Designing a minibinder against an archaeal helix-turn-helix protein

A surface that mixes greasy and charged side chains poses an awkward chemical problem. Covering its nonpolar groups releases water, but covering the charges beside them is costly unless they find new partners. The HTH hxlR-type domain-containing protein of a Candidatus Bathyarchaeota archaeon offers such a surface, where helices and strands bring aromatic and aliphatic residues close to lysine and arginine.

Target sequence, possibly one domain of the protein: MLTKKEKSRNIGIFGKSFVIEILEAVSEKPRRFVDLKEHCPNDKTRTDRLRSLKKNGLLKSIIIEVKGQSFIHYAITEKGEKALNLLQQLEAMTQT

Starting sequence of the 80-residue minibinder: NNEEDLSSDESLYQAVVNIMFELVTKNGLSKALFEKKAAKIKKYPIDDKADLYFAFEDVEEEEDPEEQKKMLIQVLKVIQ

Predicted starting complex, target first:
Amino acid sequence: MLTKKEKSRNIGIFGKSFVIEILEAVSEKPRRFVDLKEHCPNDKTRTDRLRSLKKNGLLKSIIIEVKGQSFIHYAITEKGEKALNLLQQLEAMTQT
Amino acid sequence: NNEEDLSSDESLYQAVVNIMFELVTKNGLSKALFEKKAAKIKKYPIDDKADLYFAFEDVEEEEDPEEQKKMLIQVLKVIQ
């Protein structure tokens, strides 16, 4: 039975594994799904994380031309940059 | 309503062509165009199918019909 807390609070996405690593990778530069494999190796987990991050407006798909051919990439949004910054601050609080 | 199973090539392919078909039909593009693109997508690696699925999801979420159609055409051009 789902509780009302789970339906009314979406902060849990930020506690899931690989979210910070994916956000860091796409903050550095736009990445393809295959390029994110080194940051989130499990295909199902990577798919679930990307879907969740996009659904919450933290990532978006863009098209980038590489050597005359267009490929879909994932780019961090302004909201995603703000979320990453906050997550990195929280992570730093657990050091020292 | 339900999230598609994106963990296998077969289920991912089905998810991609389903969302593409709905968008192509909704936006008045031809069935022949859909069939041509679906045949090309079938040969793509699983990672490329995943990229297309998420791009079509972005198109589906666009509420402005004119912008949605413009976005759809751009994603369809990725499929060579």
């Amino acid at each position: 039975m789902l509780t009302k807390k789970e339906k009314s609070r979406n902060i849990g996405i930020f506690g899931k594994s690989f979210v910070i690593e994916i956000l860091e990778a796409v903050s550095e530069k736009p990445r393809r799904f295959v390029d994110l494999k080194e940051h989130c190796p499990n295909d199902k987990t990577r798919t679930d994380r990307l879907r969740s991050l996009k659904k919450n407006g933290l990532l978006k798909s863009i098209i980038i031309e590489v050597k005359g051919q267009s490929f879909i990439h994932y780019a961090i949004t302004e909201k995603g940059e703000k979320a990453l910054n906050l997550l990195q601050q929280l992570e730093a609080m657990t050091q020292t | 309503n339900n999230e598609e199973d994106l963990s296998s090539d077969e289920s991912l392919y089905q998810a991609v062509v389903n969302i593409m078909f709905e968008l192509v039909t909704k936006n008045g593009l031809s069935k022949a165009l859909f069939e041509k693109k679906a045949a090309k997508i079938k040969k793509y690696p699983i990672d490329d199918k995943a990229d297309l699925y998420f791009a079509f999801e972005d198109v589906e979420e666009e509420e402005d019909p004119e912008e949605q159609k413009k976005m759809l055409i751009q994603v369809l051009k990725v499929i060579q």

Every structure and every statement about binding here comes from computational prediction, and none from measurement. In each round, a script makes one or more substitutions in the incumbent, the best binder so far, and the variant is compared with it. The starting design has no reliably placed binding mode.

The first round tests Phe54Tyr in the binder's third helix, and the substitution is predicted to be deleterious. Tyrosine adds a hydroxyl to the ring, but neither version settles into a credible complex, so there are no contacts to explain the difference. Phe54 stays.

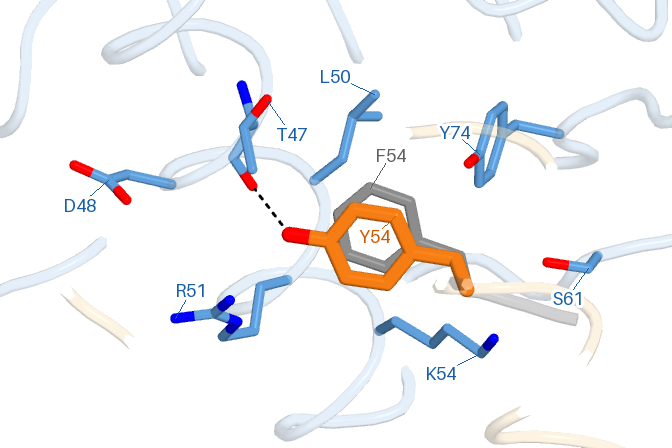
Phe54Tyr near target Thr47, Arg51, Lys54 and Tyr74, with the old side chain in gray, the new one in orange and target residues in blue. These views use one predicted model apiece and draw its polar contacts as dashes; the text follows the consensus of the predictions, so the two can differ.

Ala50Ile, one turn earlier in that helix, is predicted to be beneficial. A defined complex now appears, with Ile50 resting against the target's Phe33 and Thr47. The larger, branched side chain probably reaches nonpolar surface that alanine's methyl group cannot, helping to fix the binder's orientation. This variant becomes the incumbent.

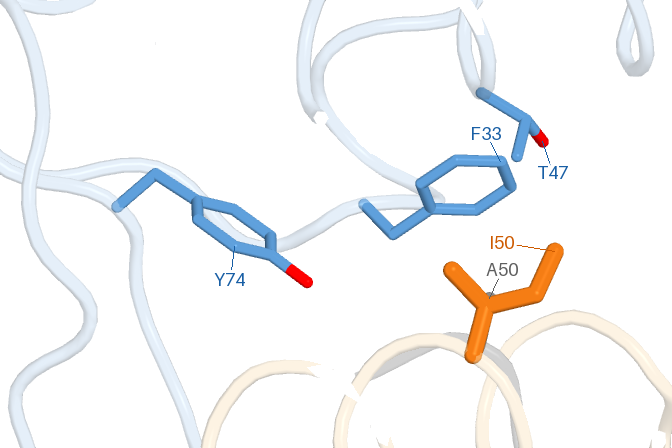
Ala50Ile with target Phe33, Thr47 and Tyr74.

For Ala55Gln, also in the third helix, the prediction is strongly deleterious. The binder's Ala55 lies against Ile72 on a target strand, and with glutamine the model no longer places the binder reliably. A likely reason is that helix and strand approach too closely here to admit a longer side chain. Alanine is retained.

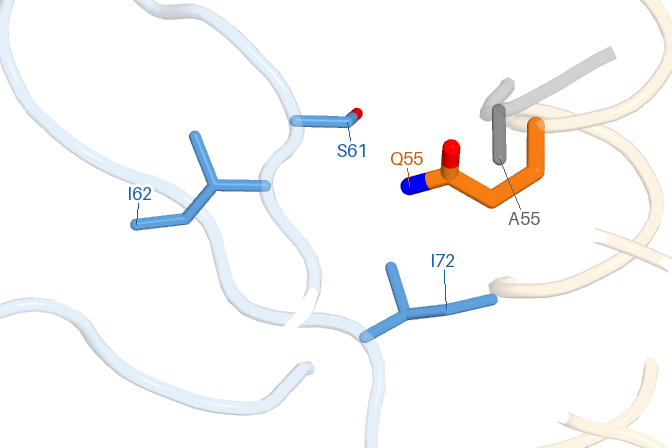
Ala55Gln beside target Ser61, Ile62 and Ile72.

Next comes Asp51Glu, which is predicted to be highly deleterious. Asp51, on the same binder helix, nestles against target Ile72 and Tyr74 and forms a hydrogen bond with the tyrosine. Glutamate leaves no well-defined complex. Since the charge is unchanged, the extra methylene presumably pushes the carboxylate out of position, and Asp51 remains.

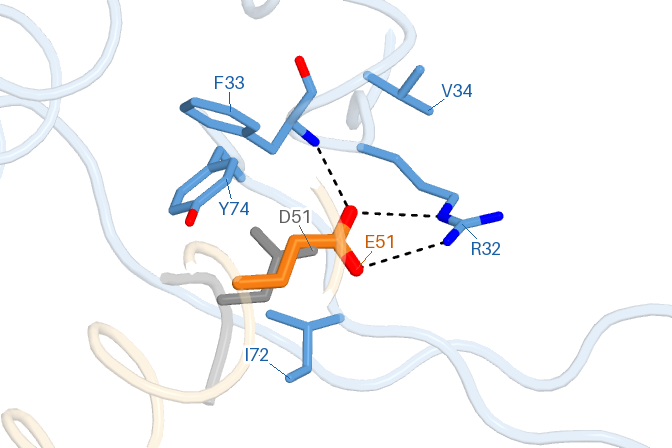
Asp51Glu among target Phe33, Val34, Ile72 and Tyr74.

Asp58Glu, farther along the helix, is predicted to be beneficial. The binder's aspartate makes a salt bridge with target Lys54 and a hydrogen bond to the backbone of Ser61. Glutamate preserves both and also lies against target Lys60, so the added length appears to bring extra contact without sacrificing the polar pairing. The same chemical change can thus have opposite effects in different surroundings. Glu58 joins Ile50 in the incumbent.

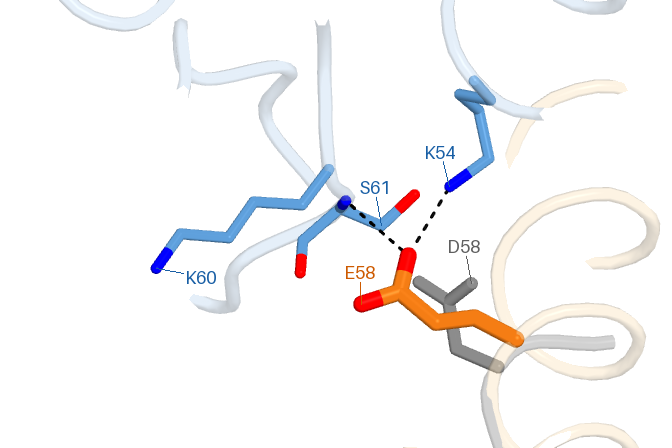
Asp58Glu with target Lys54, Lys60 and Ser61.

Moving to the binder's fourth helix, Val78Ala has a strongly deleterious predicted effect. Valine sits against Ile63, Ser70 and Ile72 on the target's strands, and trimming it to alanine leaves the binding mode uncertain. Its branched side chain seems to fill this largely nonpolar patch in a way that a methyl group cannot. Val78 is kept.

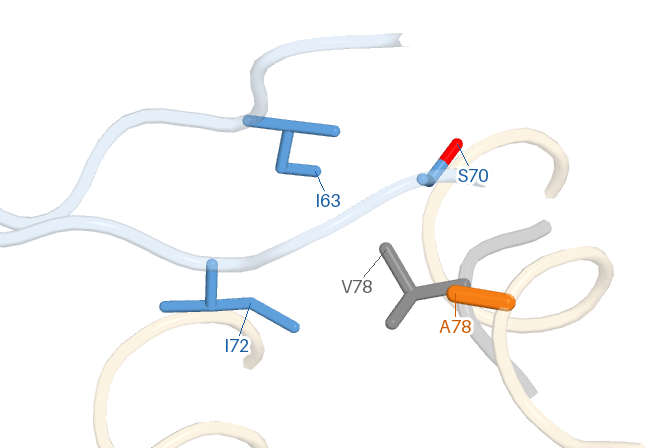
Val78Ala against target Ile63, Ser70 and Ile72.

Leu52Ala, in the third helix, is predicted to be deleterious. Leucine leans on target Ile72, whereas alanine only grazes it. The reduced hydrophobic contact may contribute, although a smaller residue could also give less support to the binder's own fold. The incumbent is unchanged.

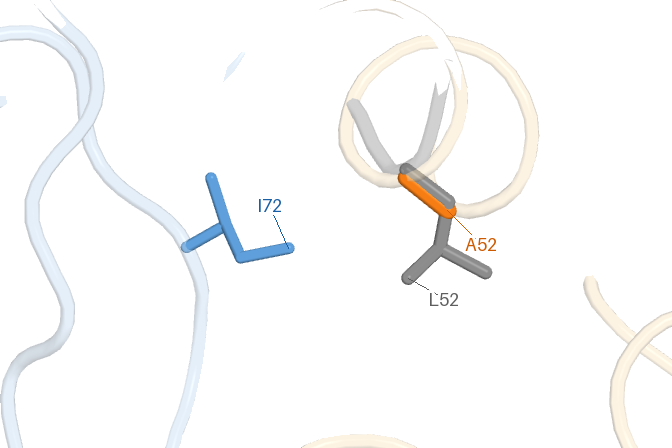
Leu52Ala next to target Ile72.

The following round combines Asp47Tyr, Phe54Asp and Glu57Thr, all in the third helix, and the set is predicted to be severely deleterious. In the incumbent, Asp47 touches target Phe33, Glu57 forms a salt bridge with target Arg51, and Phe54 lies among the target's Thr47, Arg51, Lys54 and Tyr74. The variant has no dependable binding mode. Replacing a well-packed ring with a small charged group is a plausible cause, but the lost salt bridge or the added bulk at position 47 could also matter. The round cannot separate them, and none is carried forward.

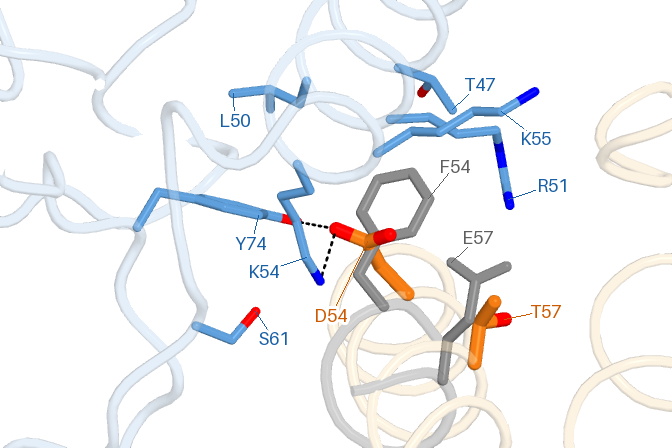
Phe54Asp and Glu57Thr near target Thr47, Arg51, Lys54, Lys55 and Tyr74.

With Asp51Asn, the predicted effect is deleterious. The amide keeps the contacts with target Ile72 and Tyr74, including the hydrogen bond, and also touches Phe33. Elsewhere the interface shifts. Binder Glu58 and Val75 gain packing against target Lys54 and Ile63, respectively, but binder Leu6 leaves Thr47, Ile50 leaves Phe33, and Asp48 loses its salt bridge with Arg32. Taken with the glutamate result, this suggests that both the length and the charge of aspartate help to seat the helix. Asp51 stays.

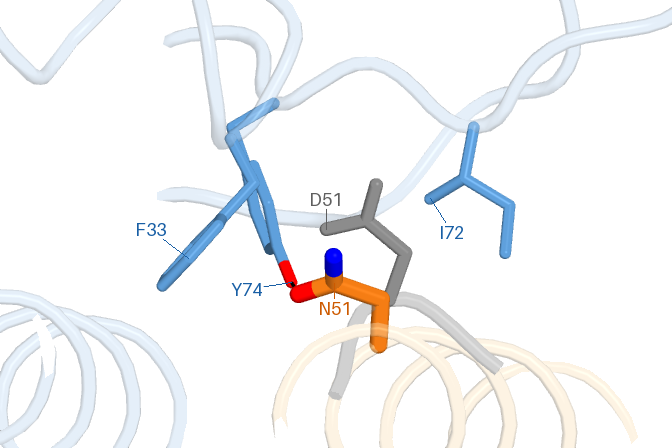
Asp51Asn with target Phe33, Ile72 and Tyr74.

Val78Phe is predicted to be strongly deleterious. Where the binder's valine fits against target Ile63, Ser70 and Ile72, phenylalanine yields no convincing complex. The ring is probably too large for the space. Because alanine also fares badly, the patch appears to select for size as well as hydrophobicity, and valine is retained.

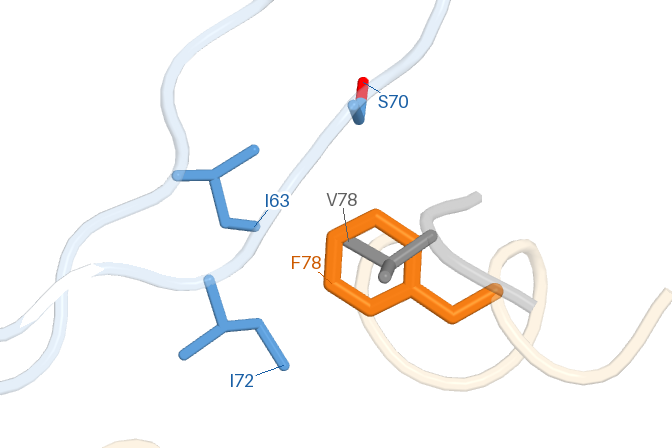
Val78Phe at target Ile63, Ser70 and Ile72.

A beneficial effect is predicted for Asp47Ser. Both residues contact target Phe33, but the binder's aspartate also sits close to the like charge of target Asp43. Serine is small, polar and uncharged, so it probably relieves this repulsion while keeping the contact. Ser47 enters the incumbent.

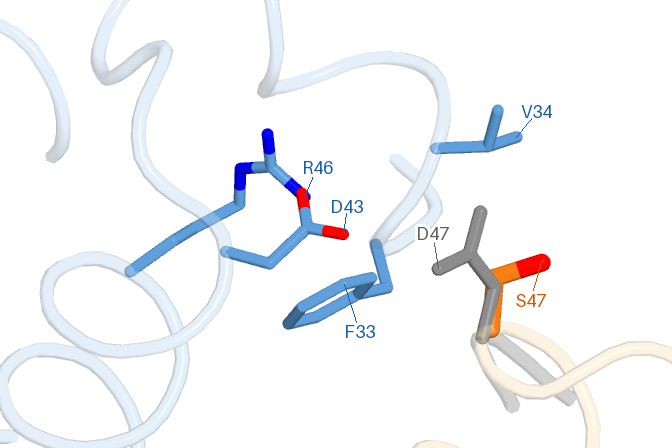
Asp47Ser near target Phe33, Val34, Asp43 and Arg46.

Ile46Lys, Leu52Met and Glu61Ile are then made together in the third helix, and the combination is predicted to be beneficial. Binder position 46 has no persistent contact with the target before or after. Met52 only brushes target Ile72, and Ile61 gives up the salt bridge that glutamate made with target Lys55. Meanwhile, binder Asp51 gains a hydrogen bond to the backbone of target Phe33. A small reseating of the helix may be responsible, but the contacts at the substituted positions do not explain the gain, and no single substitution can be credited. Close packing between position 52 and Ile72 is evidently dispensable in this setting. All three are carried forward.

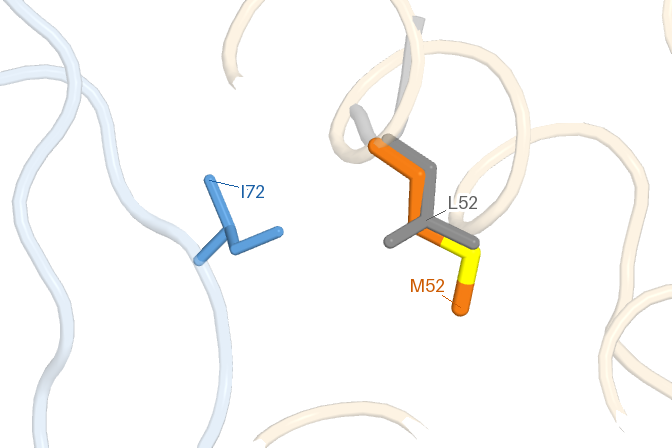
Leu52Met beside target Ile72.

Val78Ala is tried again on this new incumbent and is predicted to be deleterious. This time the complex remains defined, which shows what is lost: alanine still touches target Ser70 but no longer reaches Ile63 or Ile72. That supports the inference that valine's contribution is hydrophobic packing. The milder penalty may reflect better support from the rest of the interface. Val78 remains.

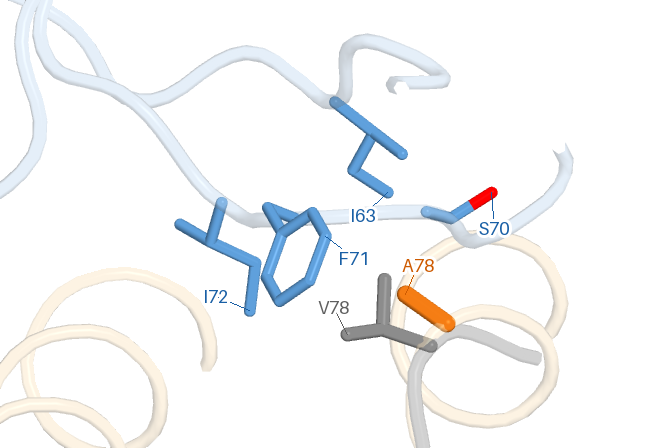
Val78Ala with target Ile63, Ser70, Phe71 and Ile72.

Glu66Ala, in the binder's fourth helix, is predicted to be neutral. Neither side chain makes lasting contact with the target, so removing the charge has little apparent consequence. The incumbent keeps Glu66.

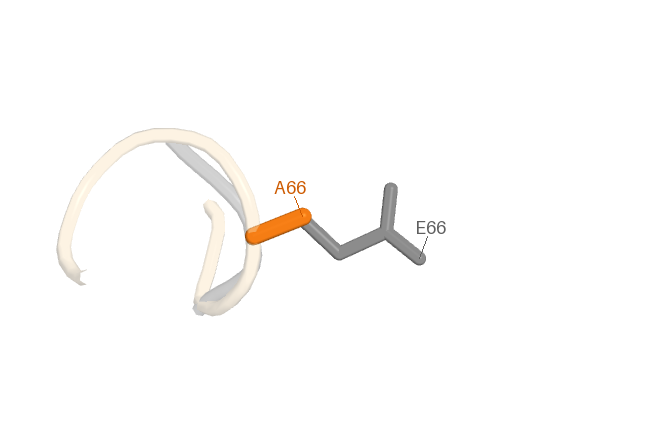
Glu66Ala, with no target residue near enough to be drawn.

The prediction for Ala55Leu is strongly deleterious. The binder's alanine fits against target Ile72, while leucine leaves the complex without a reliable arrangement. Leucine would suit an isoleucine neighbor chemically, so its sharing glutamine's outcome points to crowding as the common cause. Ala55 stays.

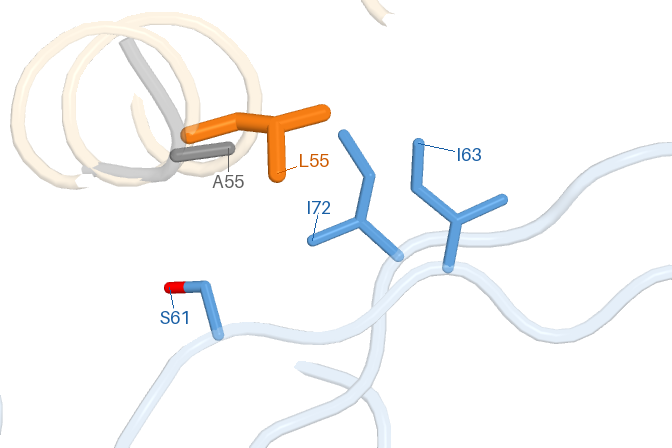
Ala55Leu against target Ser61, Ile63 and Ile72.

Ala32Ser, in the binder's second helix, is neutral in the prediction. Neither alanine nor serine holds a contact with the target. Binder Glu58 picks up some packing against target Ser61, but this brings no clear advantage, and the substitution is not adopted.

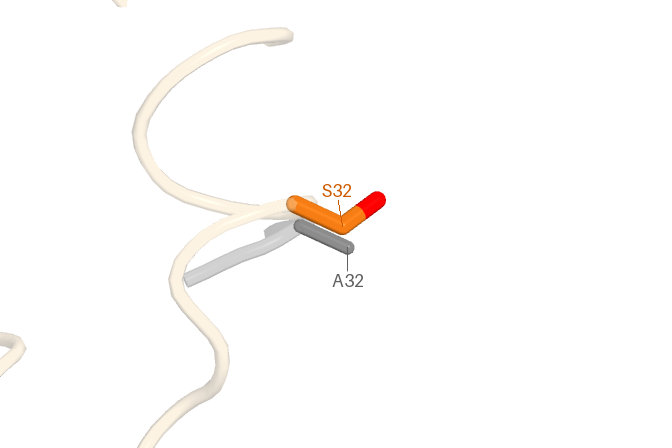
Ala32Ser, which has no target residue close enough to show.

The best design overall therefore carries Ile46Lys, Asp47Ser, Ala50Ile, Leu52Met, Asp58Glu and Glu61Ile. It is predicted to be far better than the starting design, and its interface is modelled with confidence.

Final sequence: NNEEDLSSDESLYQAVVNIMFELVTKNGLSKALFEKKAAKIKKYPKSDKIDMYFAFEEVEIEEDPEEQKKMLIQVLKVIQ

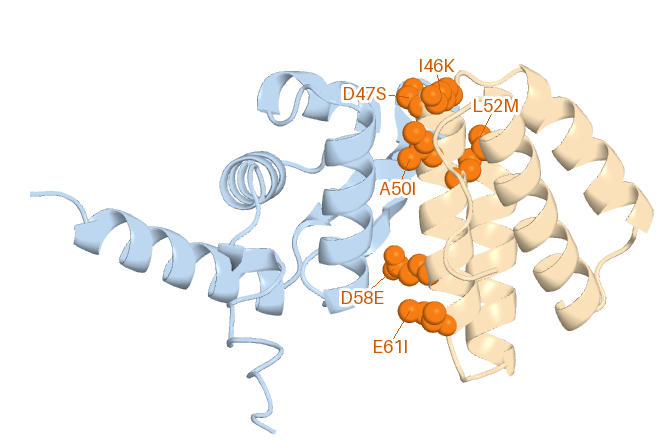
The whole final complex, with the target in pale blue, the binder in pale orange and side chains that differ from the start as orange spheres.

For this target, the predictions favor a binder whose third helix carries most of the interface with closely fitted side chains. They favor a branched hydrophobic residue at position 50 against target Phe33, and phenylalanine at 54 among target Thr47, Arg51, Lys54 and Tyr74. Position 51 is best served by aspartate, which hydrogen bonds to Tyr74 and the Phe33 backbone. Position 55 needs to stay as small as alanine against Ile72, while valine at 78, from the fourth helix, suits the patch formed by Ile63, Ser70 and Ile72.

Around this core, acidic residues meet the target's positive charges, with binder Glu57 pairing with Arg51 and Glu58 reaching Lys54, Lys60 and the Ser61 backbone. The binder's Tyr53 and Asn2 backbone also hydrogen bond to Arg51, and its Leu6 rests on Thr47, although these positions are not varied. The predictions argue against a negative charge at binder position 47 near target Asp43, a longer or uncharged replacement for Asp51, added bulk at 55, and either shrinking or greatly enlarging Val78.